Mutating a minibinder against Rpo8

The target is the DNA-directed RNA polymerase subunit Rpo8 from Aeropyrum.

Target sequence: MAKKLDLKIESMEPGKLQGQLIATAKSKKATVMFDVIKDLVPLSEGDRIVIEVLEEKPKSLDKYVFCGHGYKVPSEKSGVDILSVWGILFVFEPQIELELDKKYYVCISKRERRRSRKKAS

Starting binder sequence: DRIFELIRLVTRRNVLADLLEEGKTDDKELLRQLDELIEAVRNGDESEEVYQLLTAAQKAFFKIIKAVN

All structures and outcomes here are computed, and none has been checked by experiment.

Q: What follows from mutating arginine 8 to histidine in the binder's first helix?

A: The mutant is predicted to bind far more weakly than the starting design, which is the initial incumbent. Arg8 forms a salt bridge with target Asp35 and lies against target Leu89. Histidine is shorter and mostly uncharged, so it probably cannot maintain that bridge, although the mutant is not placed reliably enough to tell.

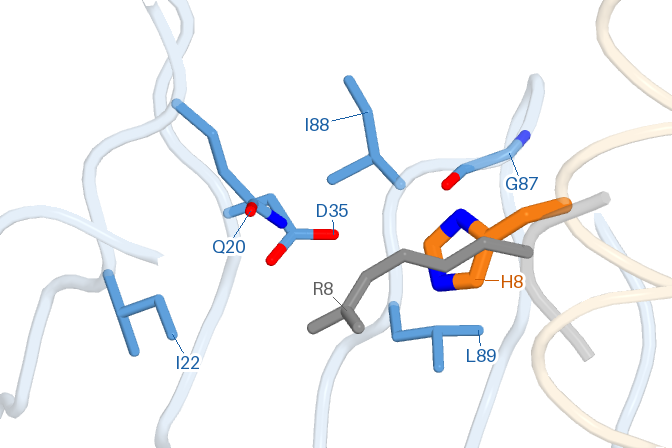
Arginine 8 to histidine near target Asp35 and Leu89, with the old side chain gray, the new one orange and target residues blue. In every panel, a dashed line is a polar contact in that particular model; the discussion ignores those that don't recur across predictions.

Q: How does the binder fare with valine 15 to isoleucine, further along that helix?

A: This is predicted to be severely damaging. Val15 rests against target Trp86, and with isoleucine no dependable arrangement of the complex emerges. There may be little room here for an extra carbon.

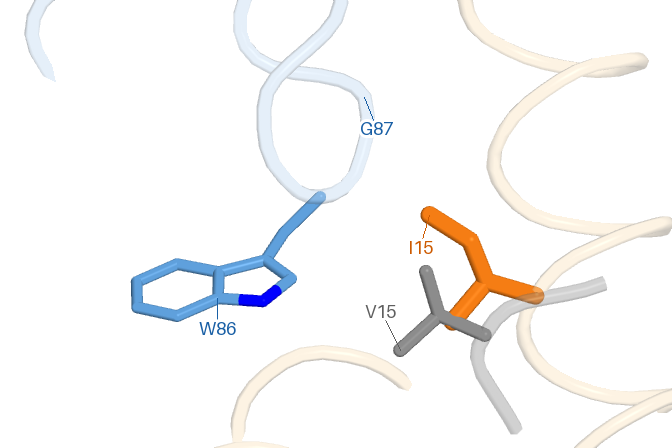
Valine 15 to isoleucine beside target Trp86 and Gly87.

Q: What about arginine 8 to lysine together with leucine 54 to phenylalanine, in the third helix?

A: Much weaker binding is predicted. Lysine keeps the charge but lacks the branched, hydrogen-bonding tip that arginine offers target Asp35, while phenylalanine adds bulk where Leu54 meets target Leu17. The mutant's placement is uncertain, and either mutation could be responsible.

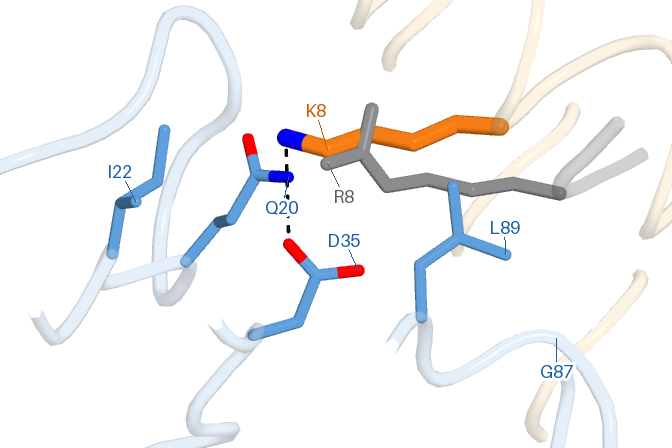
Arginine 8 to lysine near target Asp35 and Leu89.

Q: What is the effect of phenylalanine 61 to leucine in the third helix?

A: It is predicted to be damaging. Phe61 lies against target Trp86, whereas leucine finds no lasting partner. Binder Thr11 also loses touch with Trp86 and its neighbor Gly87, and new contacts elsewhere do not compensate. A flat aromatic ring seems to suit the tryptophan better than a small branched chain.

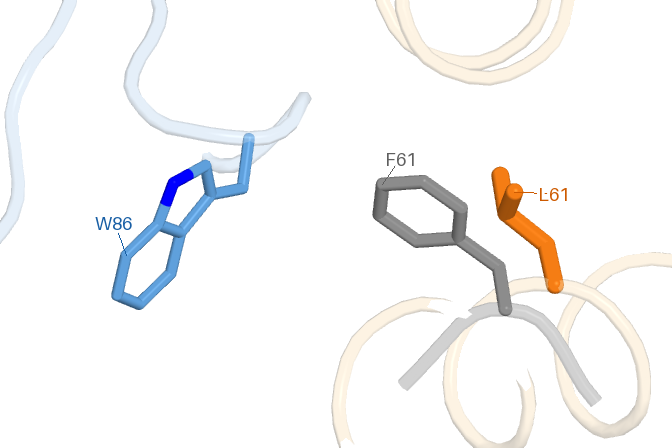
Phenylalanine 61 to leucine beside target Trp86.

Q: And phenylalanine 61 to methionine?

A: The mutant is predicted to bind far more weakly, and its position on the target is unresolved. Methionine is hydrophobic and flexible but, like leucine, offers target Trp86 no ring. Why it fares even worse is unclear.

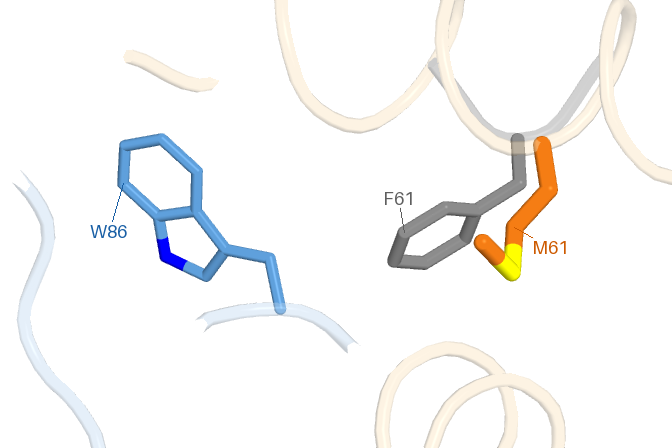
Methionine in place of phenylalanine 61, with target Trp86.

Q: What happens with arginine 12 to tyrosine in the first helix?

A: The predicted damage is large. Arg12 lies against target Gly87 and hydrogen-bonds to its backbone. A rigid, neutral ring may be unable to replace that long, flexible donor, though there is no trustworthy structure of the mutant to inspect.

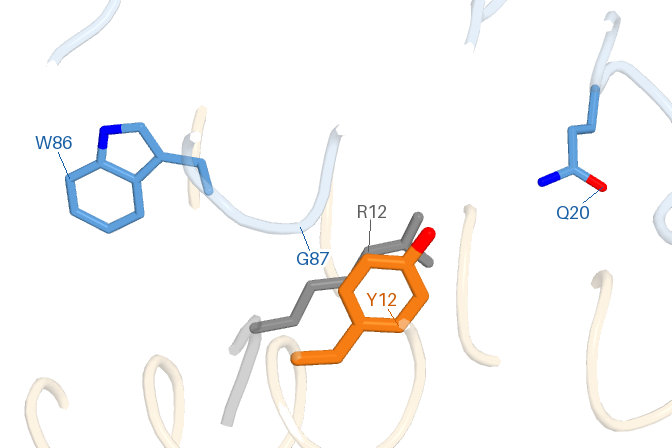
Arginine 12 to tyrosine near target Gln20, Trp86 and Gly87.

Q: How does glutamine 58 to asparagine, in the third helix, compare?

A: It is predicted to be advantageous, and the mutant becomes the incumbent. The shorter amide keeps contact with target Leu17 but gives up a hydrogen bond to the backbone of target Gln18. Meanwhile binder Arg12 gains a hydrogen bond to target Gln20 and a salt bridge with Asp35, and binder Glu5 meets target Lys16, although binder Thr11 leaves target Trp86 and Gly87. The benefit may come from this resettling of the first helix.

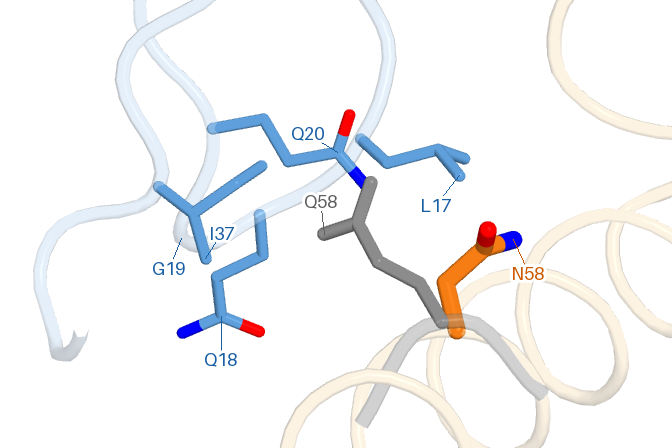
Glutamine 58 to asparagine among target Leu17, Gln18 and Gln20.

Q: With Asn58 in place, what does phenylalanine 61 to tyrosine do?

A: This mutant is predicted to bind more tightly and takes over as incumbent. Tyrosine preserves the ring contact with target Trp86 and adds a hydrogen bond to that residue's backbone. Its hydroxyl is the likely source of the gain, and the ring that leucine and methionine lacked is retained.

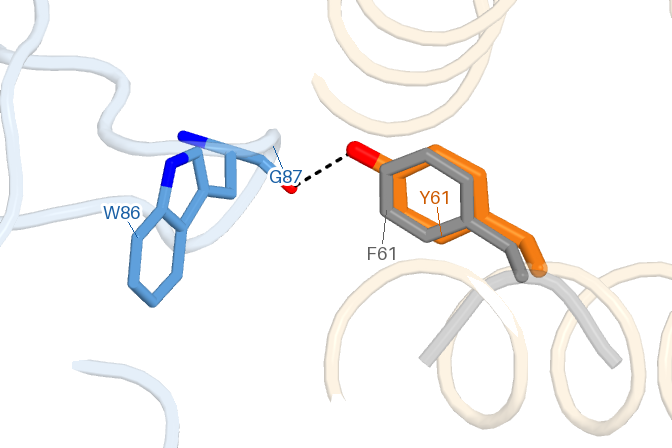
Phenylalanine 61 to tyrosine next to target Trp86 and Gly87.

Q: What comes of phenylalanine 4 to leucine, near the start of the first helix?

A: The mutation is predicted to be tolerated, with no real change, so the incumbent stays. Phe4 rests on target Ile82, while leucine only grazes Ile82 and Leu89. Close packing at this spot appears to contribute little.

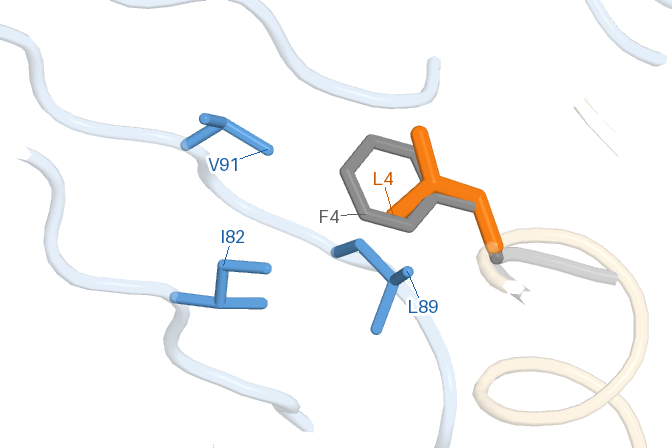
Phenylalanine 4 to leucine near target Ile82, Leu89 and Val91.

Q: How does the binder respond to arginine 12 to threonine plus isoleucine 65 to leucine, in the third helix?

A: The pair is predicted to be highly damaging. Thr12 loses arginine's salt bridge with target Asp35 and its hydrogen bonds to target Gln20 and the Gly87 backbone. Leu65 still meets target Trp86, as isoleucine does. Position 12 is therefore the likelier cause, but the pairing cannot prove it.

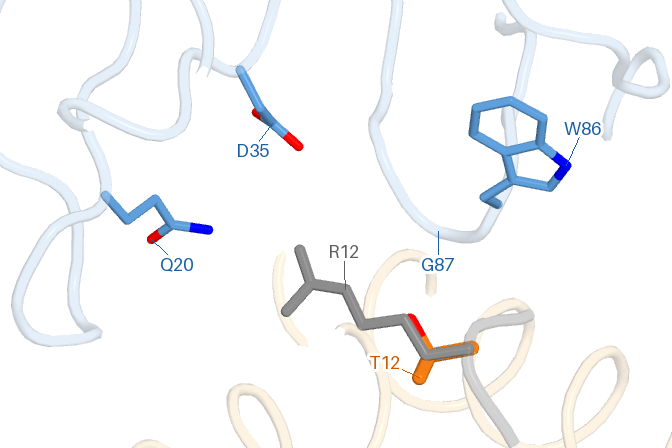
Arginine 12 to threonine near target Gln20, Asp35 and Gly87.

Q: What results from asparagine 58 to arginine?

A: Predicted binding is essentially unchanged, and Asn58 is kept. Arginine trades contact with target Leu17 for contact with Gln20 and a hydrogen bond to the Gly19 backbone. Binder Lys66 gains a salt bridge with target Asp39, while binder Glu5 leaves target Lys16. Since a long side chain does as well as a short one, size alone cannot explain asparagine's advantage over glutamine.

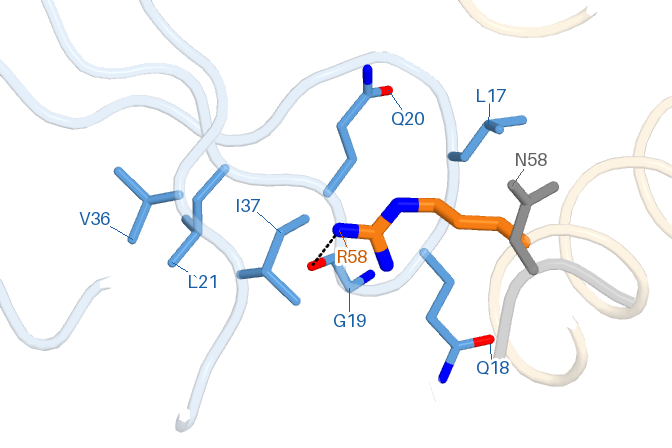
Asparagine 58 to arginine beside target Leu17, Gly19 and Gln20.

Q: What is the outcome of leucine 54 to glutamine?

A: Weaker binding is predicted. Glutamine still reaches target Leu17, but binder Asn58 no longer does. A polar amide is probably a poorer partner than leucine for that hydrophobic side chain.

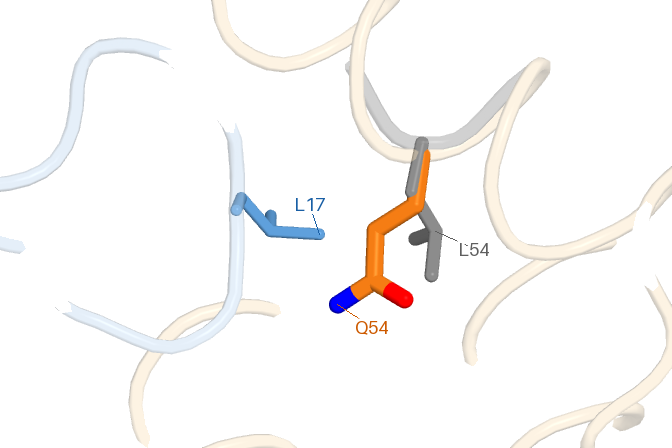
Leucine 54 to glutamine beside target Leu17.

Q: What about phenylalanine 62 to leucine, also in the third helix?

A: It is predicted to be very damaging. Phe62 spans a hydrophobic patch made of target Ile37, Leu40 and Ile88, of which leucine reaches only Ile37. Binder Tyr61 also stops packing against target Trp86, suggesting that the large ring helps seat its neighbor.

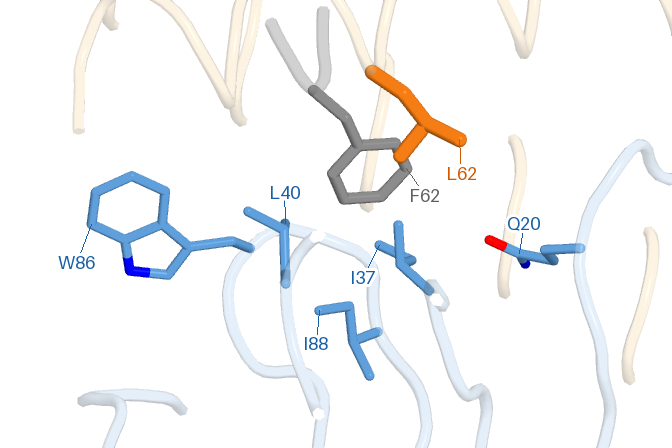
Phenylalanine 62 to leucine among target Ile37, Leu40 and Ile88.

Q: How does valine 15 to alanine fare alongside threonine 55 to asparagine, in the third helix?

A: The combination is predicted to be advantageous, and both mutations enter the incumbent. Thr55 only brushes target Leu17 and Gln18, whereas Asn55 lies against Gln18 and hydrogen-bonds to its backbone. Binder Tyr51 gains a hydrogen bond to the backbone of target Lys16. Ala15 largely withdraws from target Trp86, which fits the idea that space there is limited. Better attachment to the loop and relief of crowding are both plausible, and neither mutation can be credited alone.

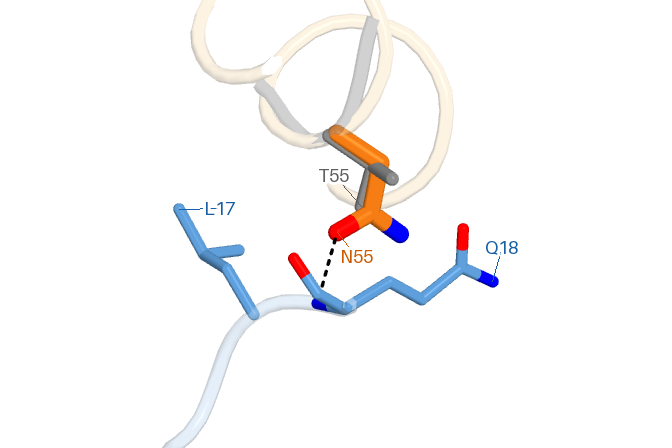
Threonine 55 to asparagine beside target Leu17 and Gln18.

Q: On this background, what does arginine 8 to glutamate do?

A: The mutant is predicted to bind much more weakly. Glu8 keeps contact with target Leu89 and hydrogen-bonds to Gln20, but it places a negative charge near target Asp35, probably turning attraction into repulsion. Binder Leu54 also leaves target Leu17, and a new salt bridge between binder Glu5 and target Lys16 does not make up the loss.

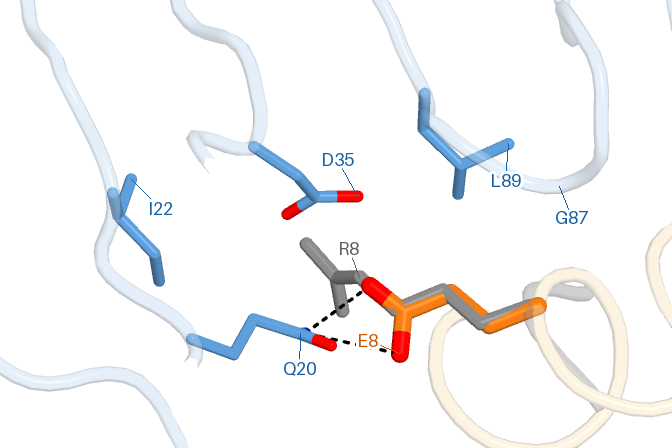
Arginine 8 to glutamate near target Gln20, Asp35 and Leu89.

Q: What if arginine 8 to glutamate is combined with tyrosine 61 to phenylalanine?

A: Heavy damage is predicted, and the complex cannot be modelled with confidence. The mutant gives up both the Arg8 salt bridge with target Asp35 and the hydroxyl that bonds to the backbone of target Trp86. Glu8 is already very costly by itself, so this says little more about position 61.

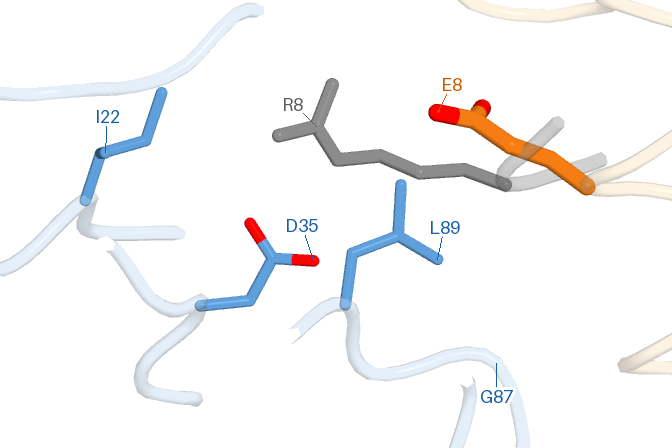
Arginine 8 to glutamate with target Ile22, Asp35 and Leu89.

Q: What follows from leucine 54 to valine with isoleucine 65 to threonine?

A: These are predicted to be strongly damaging together. Both reduce hydrophobic surface, at target Leu17 and Trp86 respectively, and both new residues are less suited to a helix. With no reliable structure for the mutant, their shares of the loss are unknown.

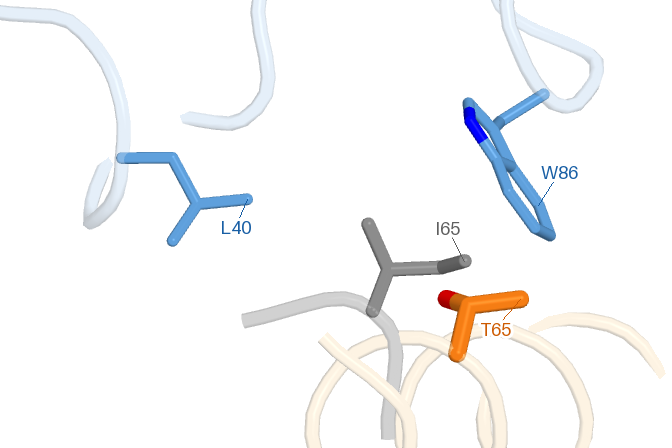
Isoleucine 65 to threonine near target Leu40 and Trp86.

Q: What is the effect of arginine 8 to glutamine?

A: Binding is predicted to be far weaker. Gln8 hydrogen-bonds to target Asp35 and still touches Leu89, but the salt bridge is gone and binder Leu54 parts from target Leu17. A neutral hydrogen bond appears to be an inadequate substitute for arginine's charged one.

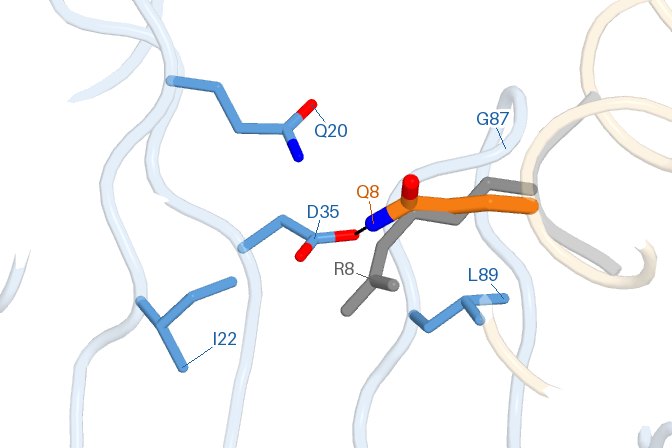
Arginine 8 to glutamine beside target Asp35 and Leu89.

Q: And phenylalanine 62 to isoleucine?

A: The mutant is predicted to bind much more weakly. Like leucine, isoleucine keeps target Ile37 but misses Leu40 and Ile88. Binder Arg12 also loses its bonds to target Gln20, Asp35 and the Gly87 backbone, so underfilling the patch may unsettle the first helix too.

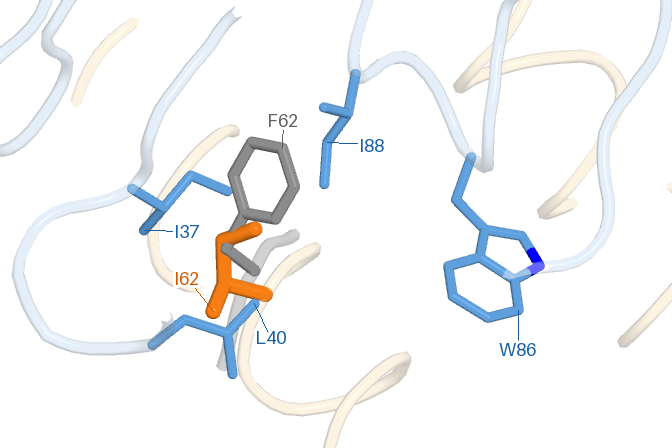
Phenylalanine 62 to isoleucine among target Ile37, Leu40 and Ile88.

The best design overall carries valine 15 to alanine, threonine 55 to asparagine, glutamine 58 to asparagine and phenylalanine 61 to tyrosine. It is predicted to bind far more tightly than the starting design, through a confidently modelled interface.

Final binder sequence: DRIFELIRLVTRRNALADLLEEGKTDDKELLRQLDELIEAVRNGDESEEVYQLLNAANKAYFKIIKAVN

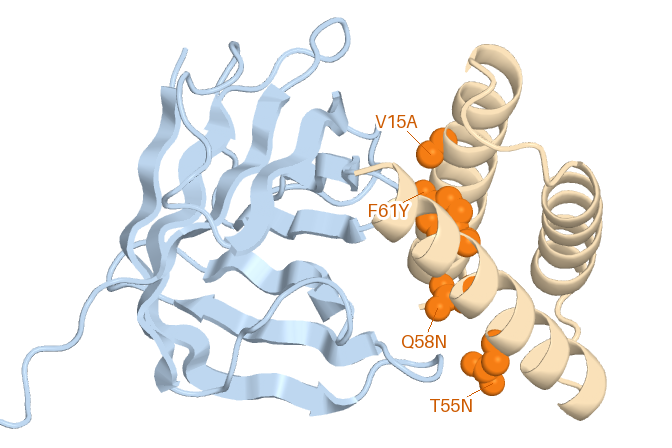
The whole final complex, with the target pale blue, the binder pale orange and side chains that differ from the start as orange spheres.

On the binder's first helix, the predictions favor arginine at positions 8 and 12, where both pair with target Asp35 and Arg12 also bonds to target Gln20 and the Gly87 backbone. Every mutant lacking either arginine fares much worse, whether the replacement is neutral, acidic or, in a double mutant, lysine. Position 4 accepts leucine as readily as phenylalanine, while position 15 seems best kept no larger than valine.

On the third helix, they favor aromatic rings: phenylalanine at 62 to cover target Ile37, Leu40 and Ile88, and tyrosine at 61 to meet both the side chain and backbone of target Trp86. Binder Ile65 also lies against that tryptophan, though it is never varied alone. Along the target's loop from Lys16 to Gln18, the favored binder residues are a hydrophobic leucine at 54, asparagine or arginine at 58, and asparagine at 55, the last supported only in company with Ala15. The predictions argue chiefly against removing positive charge near target Asp35, making binder position 54 polar, and replacing either ring with an aliphatic side chain.